# Designing a minibinder for a DUF2513 protein

A phenylalanine sits on a loop of our target, a DUF2513 domain-containing protein from Gammaproteobacteria. Two acidic residues come just before it and a leucine shortly after, so a binder meets charge and oily surface side by side.

The target sequence: MYDIHIEEFYRDCAVVLLQLYQSFPVKSSVFVEDVAGPDNPDEFGLHSPRFQACFGAMLWLESEGYMSFESTLRQEAIEQATLSALGLRLLNHLSDELAEEDNKLPNVEILRIALKNGTSTHLARLMIHLFSEYKNK

The starting minibinder, 83 residues long: PSKPEIIKAFLKSIGEEFPNLKDSMDRAFEVYKEKPQGMPGVKYAEKFFEKMKEKYGNVIDVEKLKEIAEKYKKELEKNEENN

Predicted starting complex, target first:
Amino acid sequence: MYDIHIEEFYRDCAVVLLQLYQSFPVKSSVFVEDVAGPDNPDEFGLHSPRFQACFGAMLWLESEGYMSFESTLRQEAIEQATLSALGLRLLNHLSDELAEEDNKLPNVEILRIALKNGTSTHLARLMIHLFSEYKNK
Amino acid sequence: PSKPEIIKAFLKSIGEEFPNLKDSMDRAFEVYKEKPQGMPGVKYAEKFFEKMKEKYGNVIDVEKLKEIAEKYKKELEKNEENN
Repeated sequence: MYDIHIEEFYRDCAVVLLQLYQSFPVKSSVFVEDVAGPDNPDEFGLHSPRFQACFGAMLWLESEGYMSFESTLRQEAIEQATLSALGLRLLNHLSDELAEEDNKLPNVEILRIALKNGTSTHLARLMIHLFSEYKNK
Repeated sequence: PSKPEIIKAFLKSIGEEFPNLKDSMDRAFEVYKEKPQGMPGVKYAEKFFEKMKEKYGNVIDVEKLKEIAEKYKKELEKNEENN
């Protein structure tokens, strides 16, 4: 079991990657409120810690080479985003070691199932494995 | 330097210390410029520090944030004495 903010990080990564997969190869905007839920900024313009952490996960995915985007809308969205070759490979690869049955599934389907039916700890373990196997050298 | 310039430098210094919050500091300065402000700069820095600590205190180094806030509070105090 991981710290809550770490499990949230991996969950946010999975949701973002799945959104970009659905739109691939068409560039799209990913809104933090669609991943972490709505949040109104305070009198100083600051969003909640949960909202900021989700935006941070989007920046991390780009920094680690899983996707790209052309601009940001402050803390609220990334714009003109799409999967990189590495991100697409991570999601399309067939993984025997993650399958529950003899039939192979692409990692994207395993992630969809884990998001719907799995625990946050299970999803975090899947994402740790996938990021370890598919990293920019 | 003027009060808005010191506030800009304050927020920029926070964004440099905590890069994941840089966009949030840029937005905070845009909000500062848009609102009518009767608040002294020192009070702004104090309230901003407390809000940052409340929201992000478990993910940032609060002592470094406090050092930045104290530095710029001193500059704001000098600015008010010269006005």

That phenylalanine is F44. The binder's helix 3 lies along its loop, touching target D42, F44 and L46, while helix 2 reaches from F44 to target Q52, F55 and Q75. All structures and binding outcomes here are computed predictions, not measurements. Each round changes the best design so far, called the reference, and is compared with it.

## N20Y+L21D

Should you prioritize N20Y+L21D when choosing binders to make? No, predicted binding falls.

On binder helix 2, N20 makes a backbone hydrogen bond to target Q52, and L21 rests against the same residue. The variant cannot be placed reliably on the target. The bulky tyrosine, the new charge at a nonpolar position, or both could be responsible.

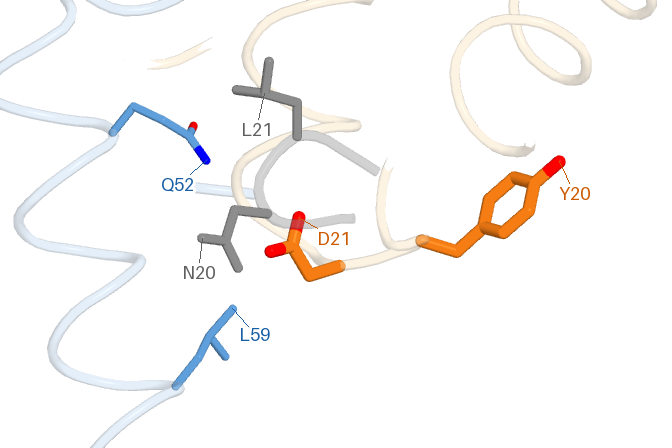
N20Y+L21D is overlaid on the reference pose near target Q52 and L59, with old side chains gray, new ones orange and target residues blue. The close-ups each come from a single predicted structure, whose polar contacts are dashed; a bond that most other predictions lack is treated as absent in the text.

## V31L

Is the V31L variant a stronger binder than the reference, or a weaker one? Neither, as it is predicted to bind about equally well.

Valine and leucine both touch target F44 from helix 2, so there seems to be room for a slightly larger nonpolar group. Contact with target L46 is gained by binder K51 and lost by Y56. The starting design remains the reference.

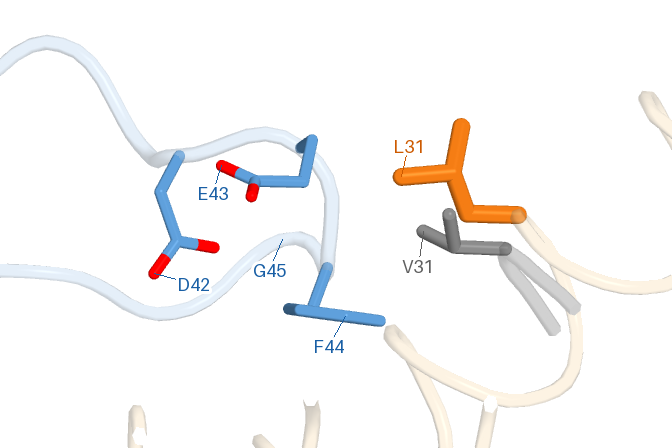
V31L is shown beside target D42, E43, F44 and G45.

## K51R

Does K51R gain or lose affinity for the target? It gains predicted affinity.

On binder helix 3, K51 lies against target D42 and F44. Arginine keeps those contacts and adds salt bridges to D42 and E43, although binder K55 stops packing against D42. Arginine's broad, charged tip probably spans the neighboring acids better than lysine's single amine. K51R joins the reference.

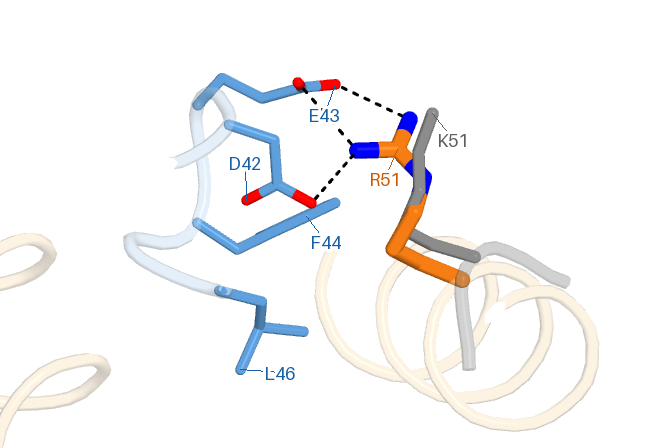
K51R is shown with target D42, E43, F44 and L46.

## F48T

In what direction, if any, does F48T move binding? Steeply downward, in the prediction.

Binder F48, on helix 3, presses against target F44 and L46, the oily part of the loop. With threonine, no dependable bound arrangement emerges. This small, polar side chain probably cannot cover the same surface, and F48 stays.

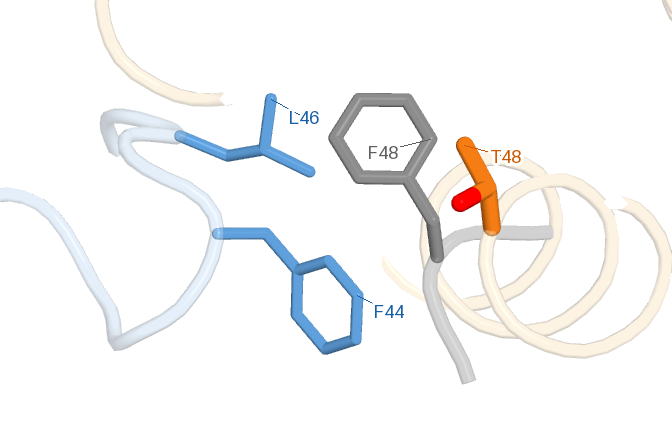
F48T is shown with target F44 and L46.

## R51L

What is the effect of R51L on binding? The predicted effect is strongly negative.

Leucine could in principle still touch target F44, but it cannot replace binder R51's salt bridges to D42 and E43. The model finds no convincing complex, which suggests that nonpolar contact alone is insufficient here.

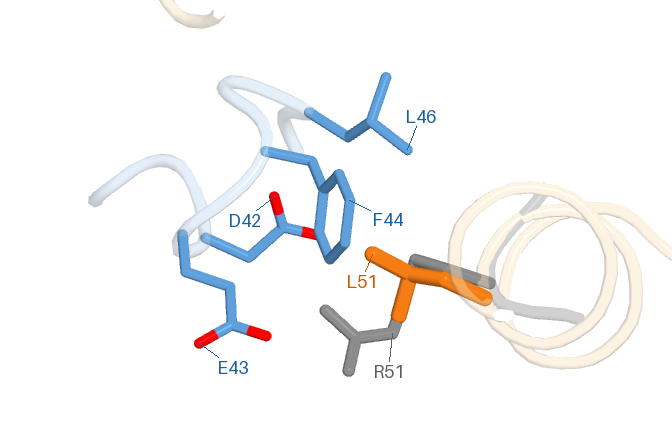
R51L appears beside target D42, E43, F44 and L46.

## F48Y

Does F48Y deserve priority among binders to make? No, expected binding drops sharply.

Tyrosine keeps the ring that binder F48 sets against target F44 and L46 and adds only a hydroxyl, yet the binder's placement becomes uncertain. That hydroxyl may crowd the site or be buried without a partner. Together with F48T, this suggests that both size and nonpolar character matter.

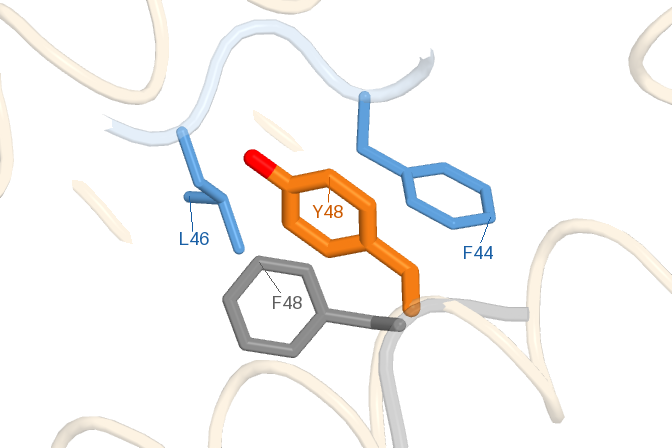
F48Y appears beside target F44 and L46.

## K55L+Y56Q

Which better describes K55L+Y56Q, stronger than the reference or weaker? Much weaker, as modelled.

On helix 3, binder K55 forms a salt bridge with target D42, hydrogen-bonds to the L46 backbone and touches P49. Binder Y56 lies against target L46 and Q52 and bonds to the H47 backbone. Leucine lacks the amine and glutamine the ring, and the variant has no trustworthy pose. Either loss could account for the result.

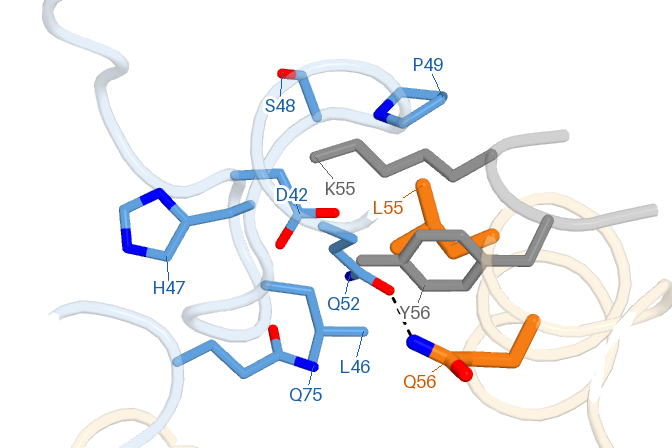
K55L+Y56Q is shown with target D42, L46, H47, S48, P49, Q52 and Q75.

## R51M

Is affinity gained or lost with R51M? A great deal of predicted affinity is lost.

Methionine is long and flexible like binder R51, but offers target D42 and E43 no charge, and the model cannot settle on a complex. Arginine leads lysine here while both uncharged replacements fare badly, so positive charge appears to be important.

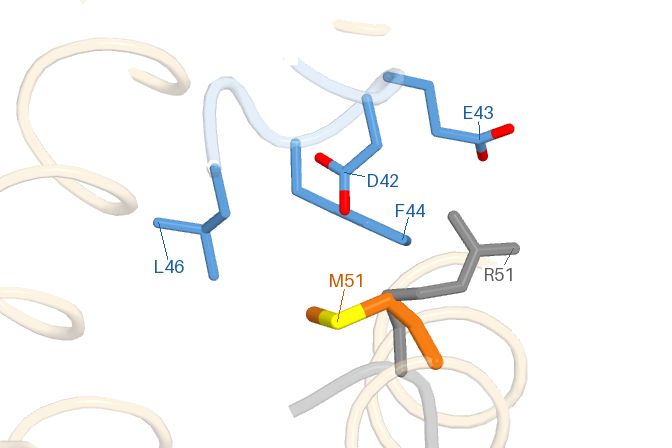
R51M is drawn with target D42, E43, F44 and L46.

## L21F

Which way, if at all, does L21F move binding? Upward, by a large predicted margin.

Like leucine, phenylalanine at this helix 2 position rests against target Q52. Two hydrogen bonds disappear, from binder S24 to target Q75 and from binder R27 to the target G45 backbone. The flat ring may cover Q52 better or steady the binder's helices, but the contacts alone do not explain the gain. L21F is carried forward with K51R.

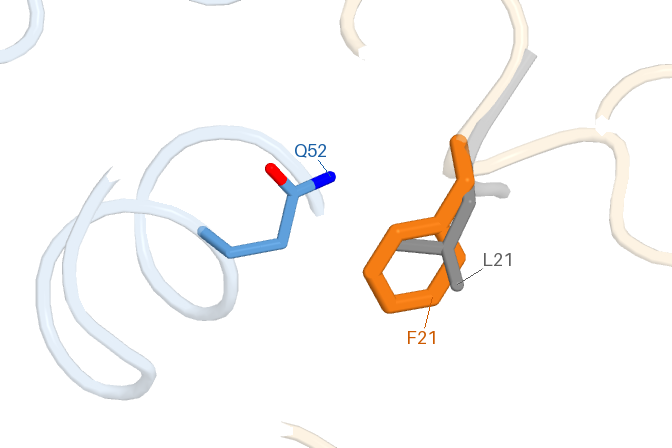
L21F is shown beside target Q52.

## R27F

What does R27F do to binding? Its computed effect is strongly negative.

Binder R27, on helix 2, touches target G45 and R74 and forms a salt bridge with E76. Phenylalanine cannot pair with that acid, and its rigid ring may suit these polar surroundings poorly. No reliable pose is found, so R27 stays.

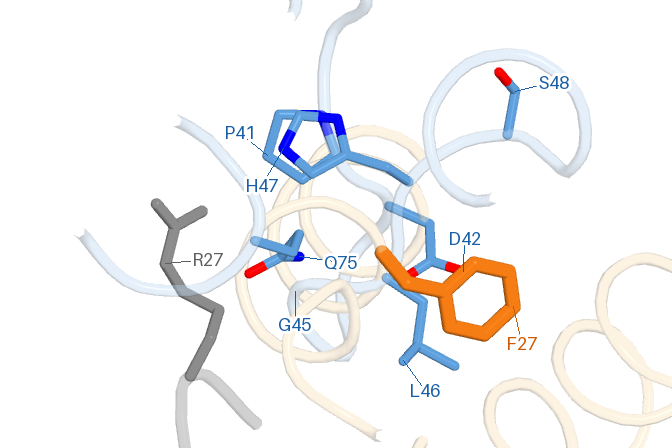
R27F is overlaid on the reference pose near target P41, D42, G45, L46, H47, S48 and Q75.

## F21V+E30A

Should you put F21V+E30A high on your list? No, predicted binding falls a long way.

On helix 2, valine only grazes target Q52, where binder F21 makes firm contact. Position 30 hardly reaches target R74 as either glutamate or alanine. The lost ring is the likelier cause, though the changes are not tested separately. Both hydrogen bonds lost with L21F return, a reminder that extra hydrogen bonds need not mean a better design.

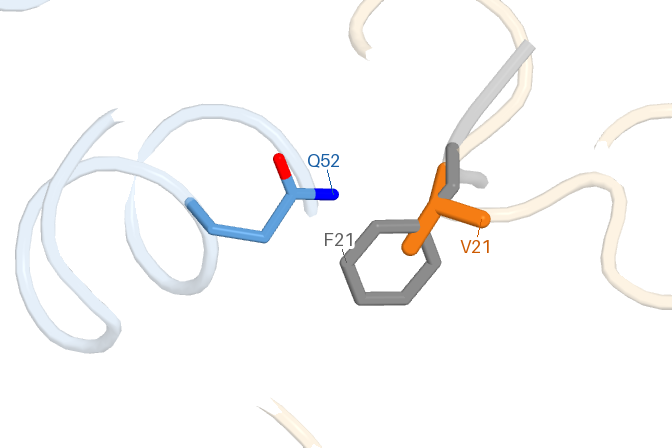
F21V is shown beside target Q52.

## K55N

Does K55N make a stronger binder or a weaker one? A far weaker one, by prediction.

Binder K55 reaches target D42 and the L46 backbone, whereas the shorter, neutral asparagine loses both links and leans on P49. Elsewhere, binder S24 and V31 gain contacts, while D23, R27 and Y56 lose packing against target F55, R74 and L46, respectively. Lysine's reach and charge probably help seat the binder on the loop.

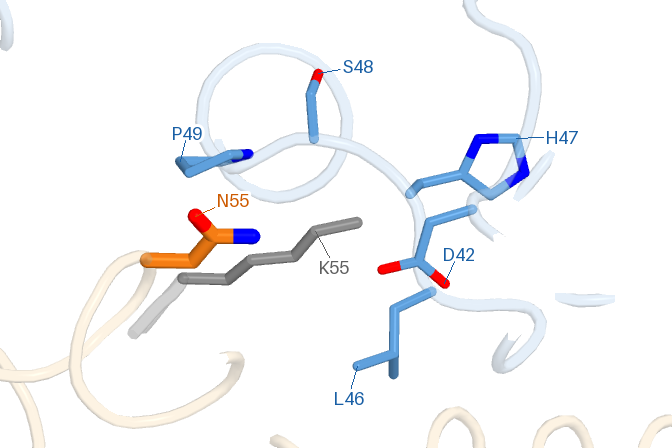
K55N is shown with target D42, L46, H47, S48 and P49.

## K47V+Y56T

Does K47V+Y56T gain or lose affinity relative to the reference? It is predicted to lose heavily.

On helix 3, binder K47 only brushes target F44, but Y56 contacts target L46, P49 and Q52 and bonds to the H47 backbone. The variant has no well-defined placement. Threonine is probably too short to stand in for tyrosine, although K47V may contribute, since valine, like threonine, tends to suit helices poorly.

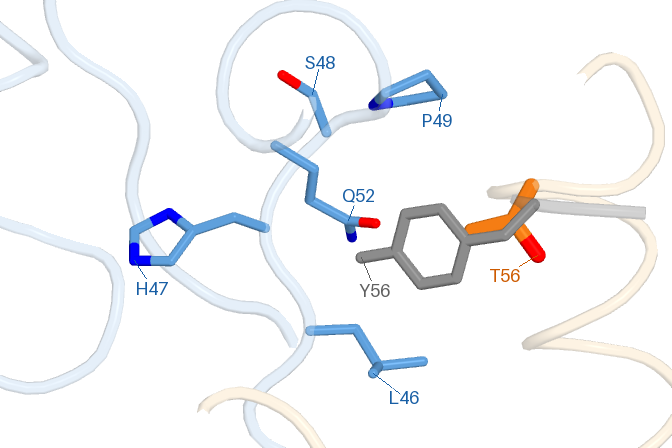
Y56T is shown with target L46, H47, S48, P49 and Q52.

## D26M

In what direction, if any, does D26M shift binding? Far downward, according to the model.

Binder D26, on helix 2, makes only glancing contact with target R74, yet methionine leaves the complex uncertain. Direct contacts do not explain this. One possibility is that the aspartate eases repulsion between binder R27 and target R74.

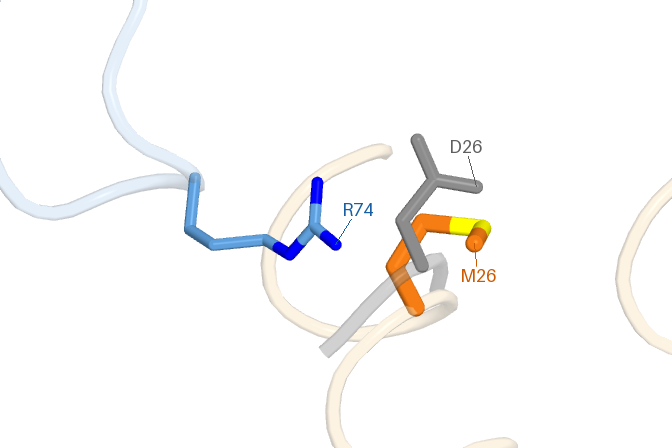
D26M is overlaid on the reference pose near target R74.

## E16K+E63K

What is the predicted effect of E16K+E63K on binding? Positive.

Binder positions 16, on helix 1, and 63, on helix 4, make no lasting contact with the target before or after. A more positive binder may be drawn toward the site's acidic residues from a distance, but the contacts offer no explanation, and neither change can be credited alone. Both enter the reference.

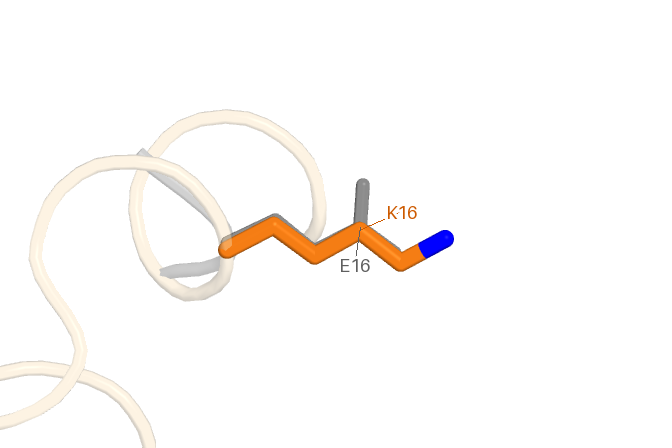
E16K is shown with no target residue near enough to draw.

## V31H

Is V31H one to prioritize? No, computed binding falls steeply.

Binder V31 touches target F44. Histidine also touches E43 and G45 and bonds to the E43 backbone, and binder K47 gains contact with F44. However, binder N20 loses target L59, and binder R27 loses G45. The larger, polar ring may gain its local contacts by unsettling the rest of helix 2.

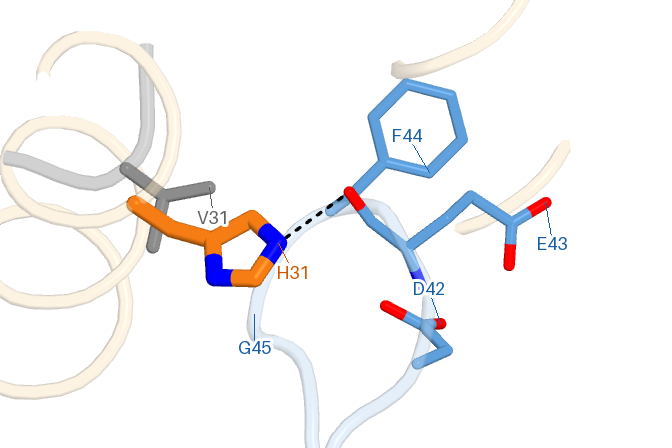
V31H is shown beside target D42, E43, F44 and G45.

## R27I

Is the R27I variant stronger or weaker than the reference? It is predicted to be much weaker.

Despite the like charge of target R74 nearby, binder R27 lies against P41, G45 and R74, hydrogen-bonds to H47 and pairs with E76. Isoleucine yields no credible bound structure. As with phenylalanine, a nonpolar side chain seems unable to replace arginine's long, polar reach.

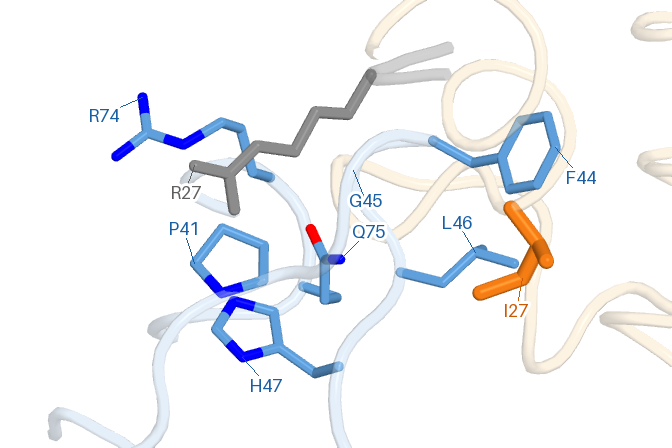
R27I is overlaid on the reference pose near target P41, F44, G45, L46, H47, R74 and Q75.

## The final design and what the target wants

The best design is L21F+K51R+E16K+E63K, predicted to bind far better than the start, with a confidently modelled interface.

Its sequence: PSKPEIIKAFLKSIGKEFPNFKDSMDRAFEVYKEKPQGMPGVKYAEKFFERMKEKYGNVIDVKKLKEIAEKYKKELEKNEENN

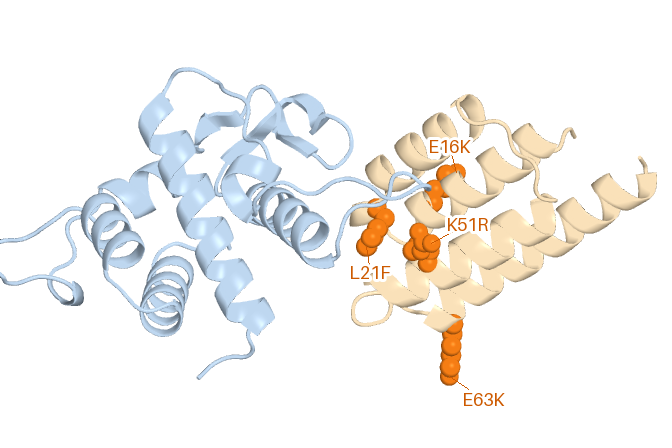
The final complex shows the target in pale blue and the binder in pale orange, with side chains that differ from the start as orange spheres.

The predictions favor a binder that meets target F44 and L46 with a fitted nonpolar surface: phenylalanine at binder position 48 and valine or leucine at 31, alongside Y44 and M52, which are never varied. Around that patch they favor long, positive side chains, with R51 for target D42 and E43, K55 for D42 and the loop backbone, and R27 for H47 and E76. Near target Q52 they favor phenylalanine at 21 and probably tyrosine at 56, which is only tested in paired changes. They also favor keeping binder D26 and placing lysines at 16 and 63 together.

By the same predictions, avoid removing the charge at binder positions 26, 27, 51 or 55, introducing polar groups at 31 or 48, or shrinking the aromatic side chains at 21, 48 and 56.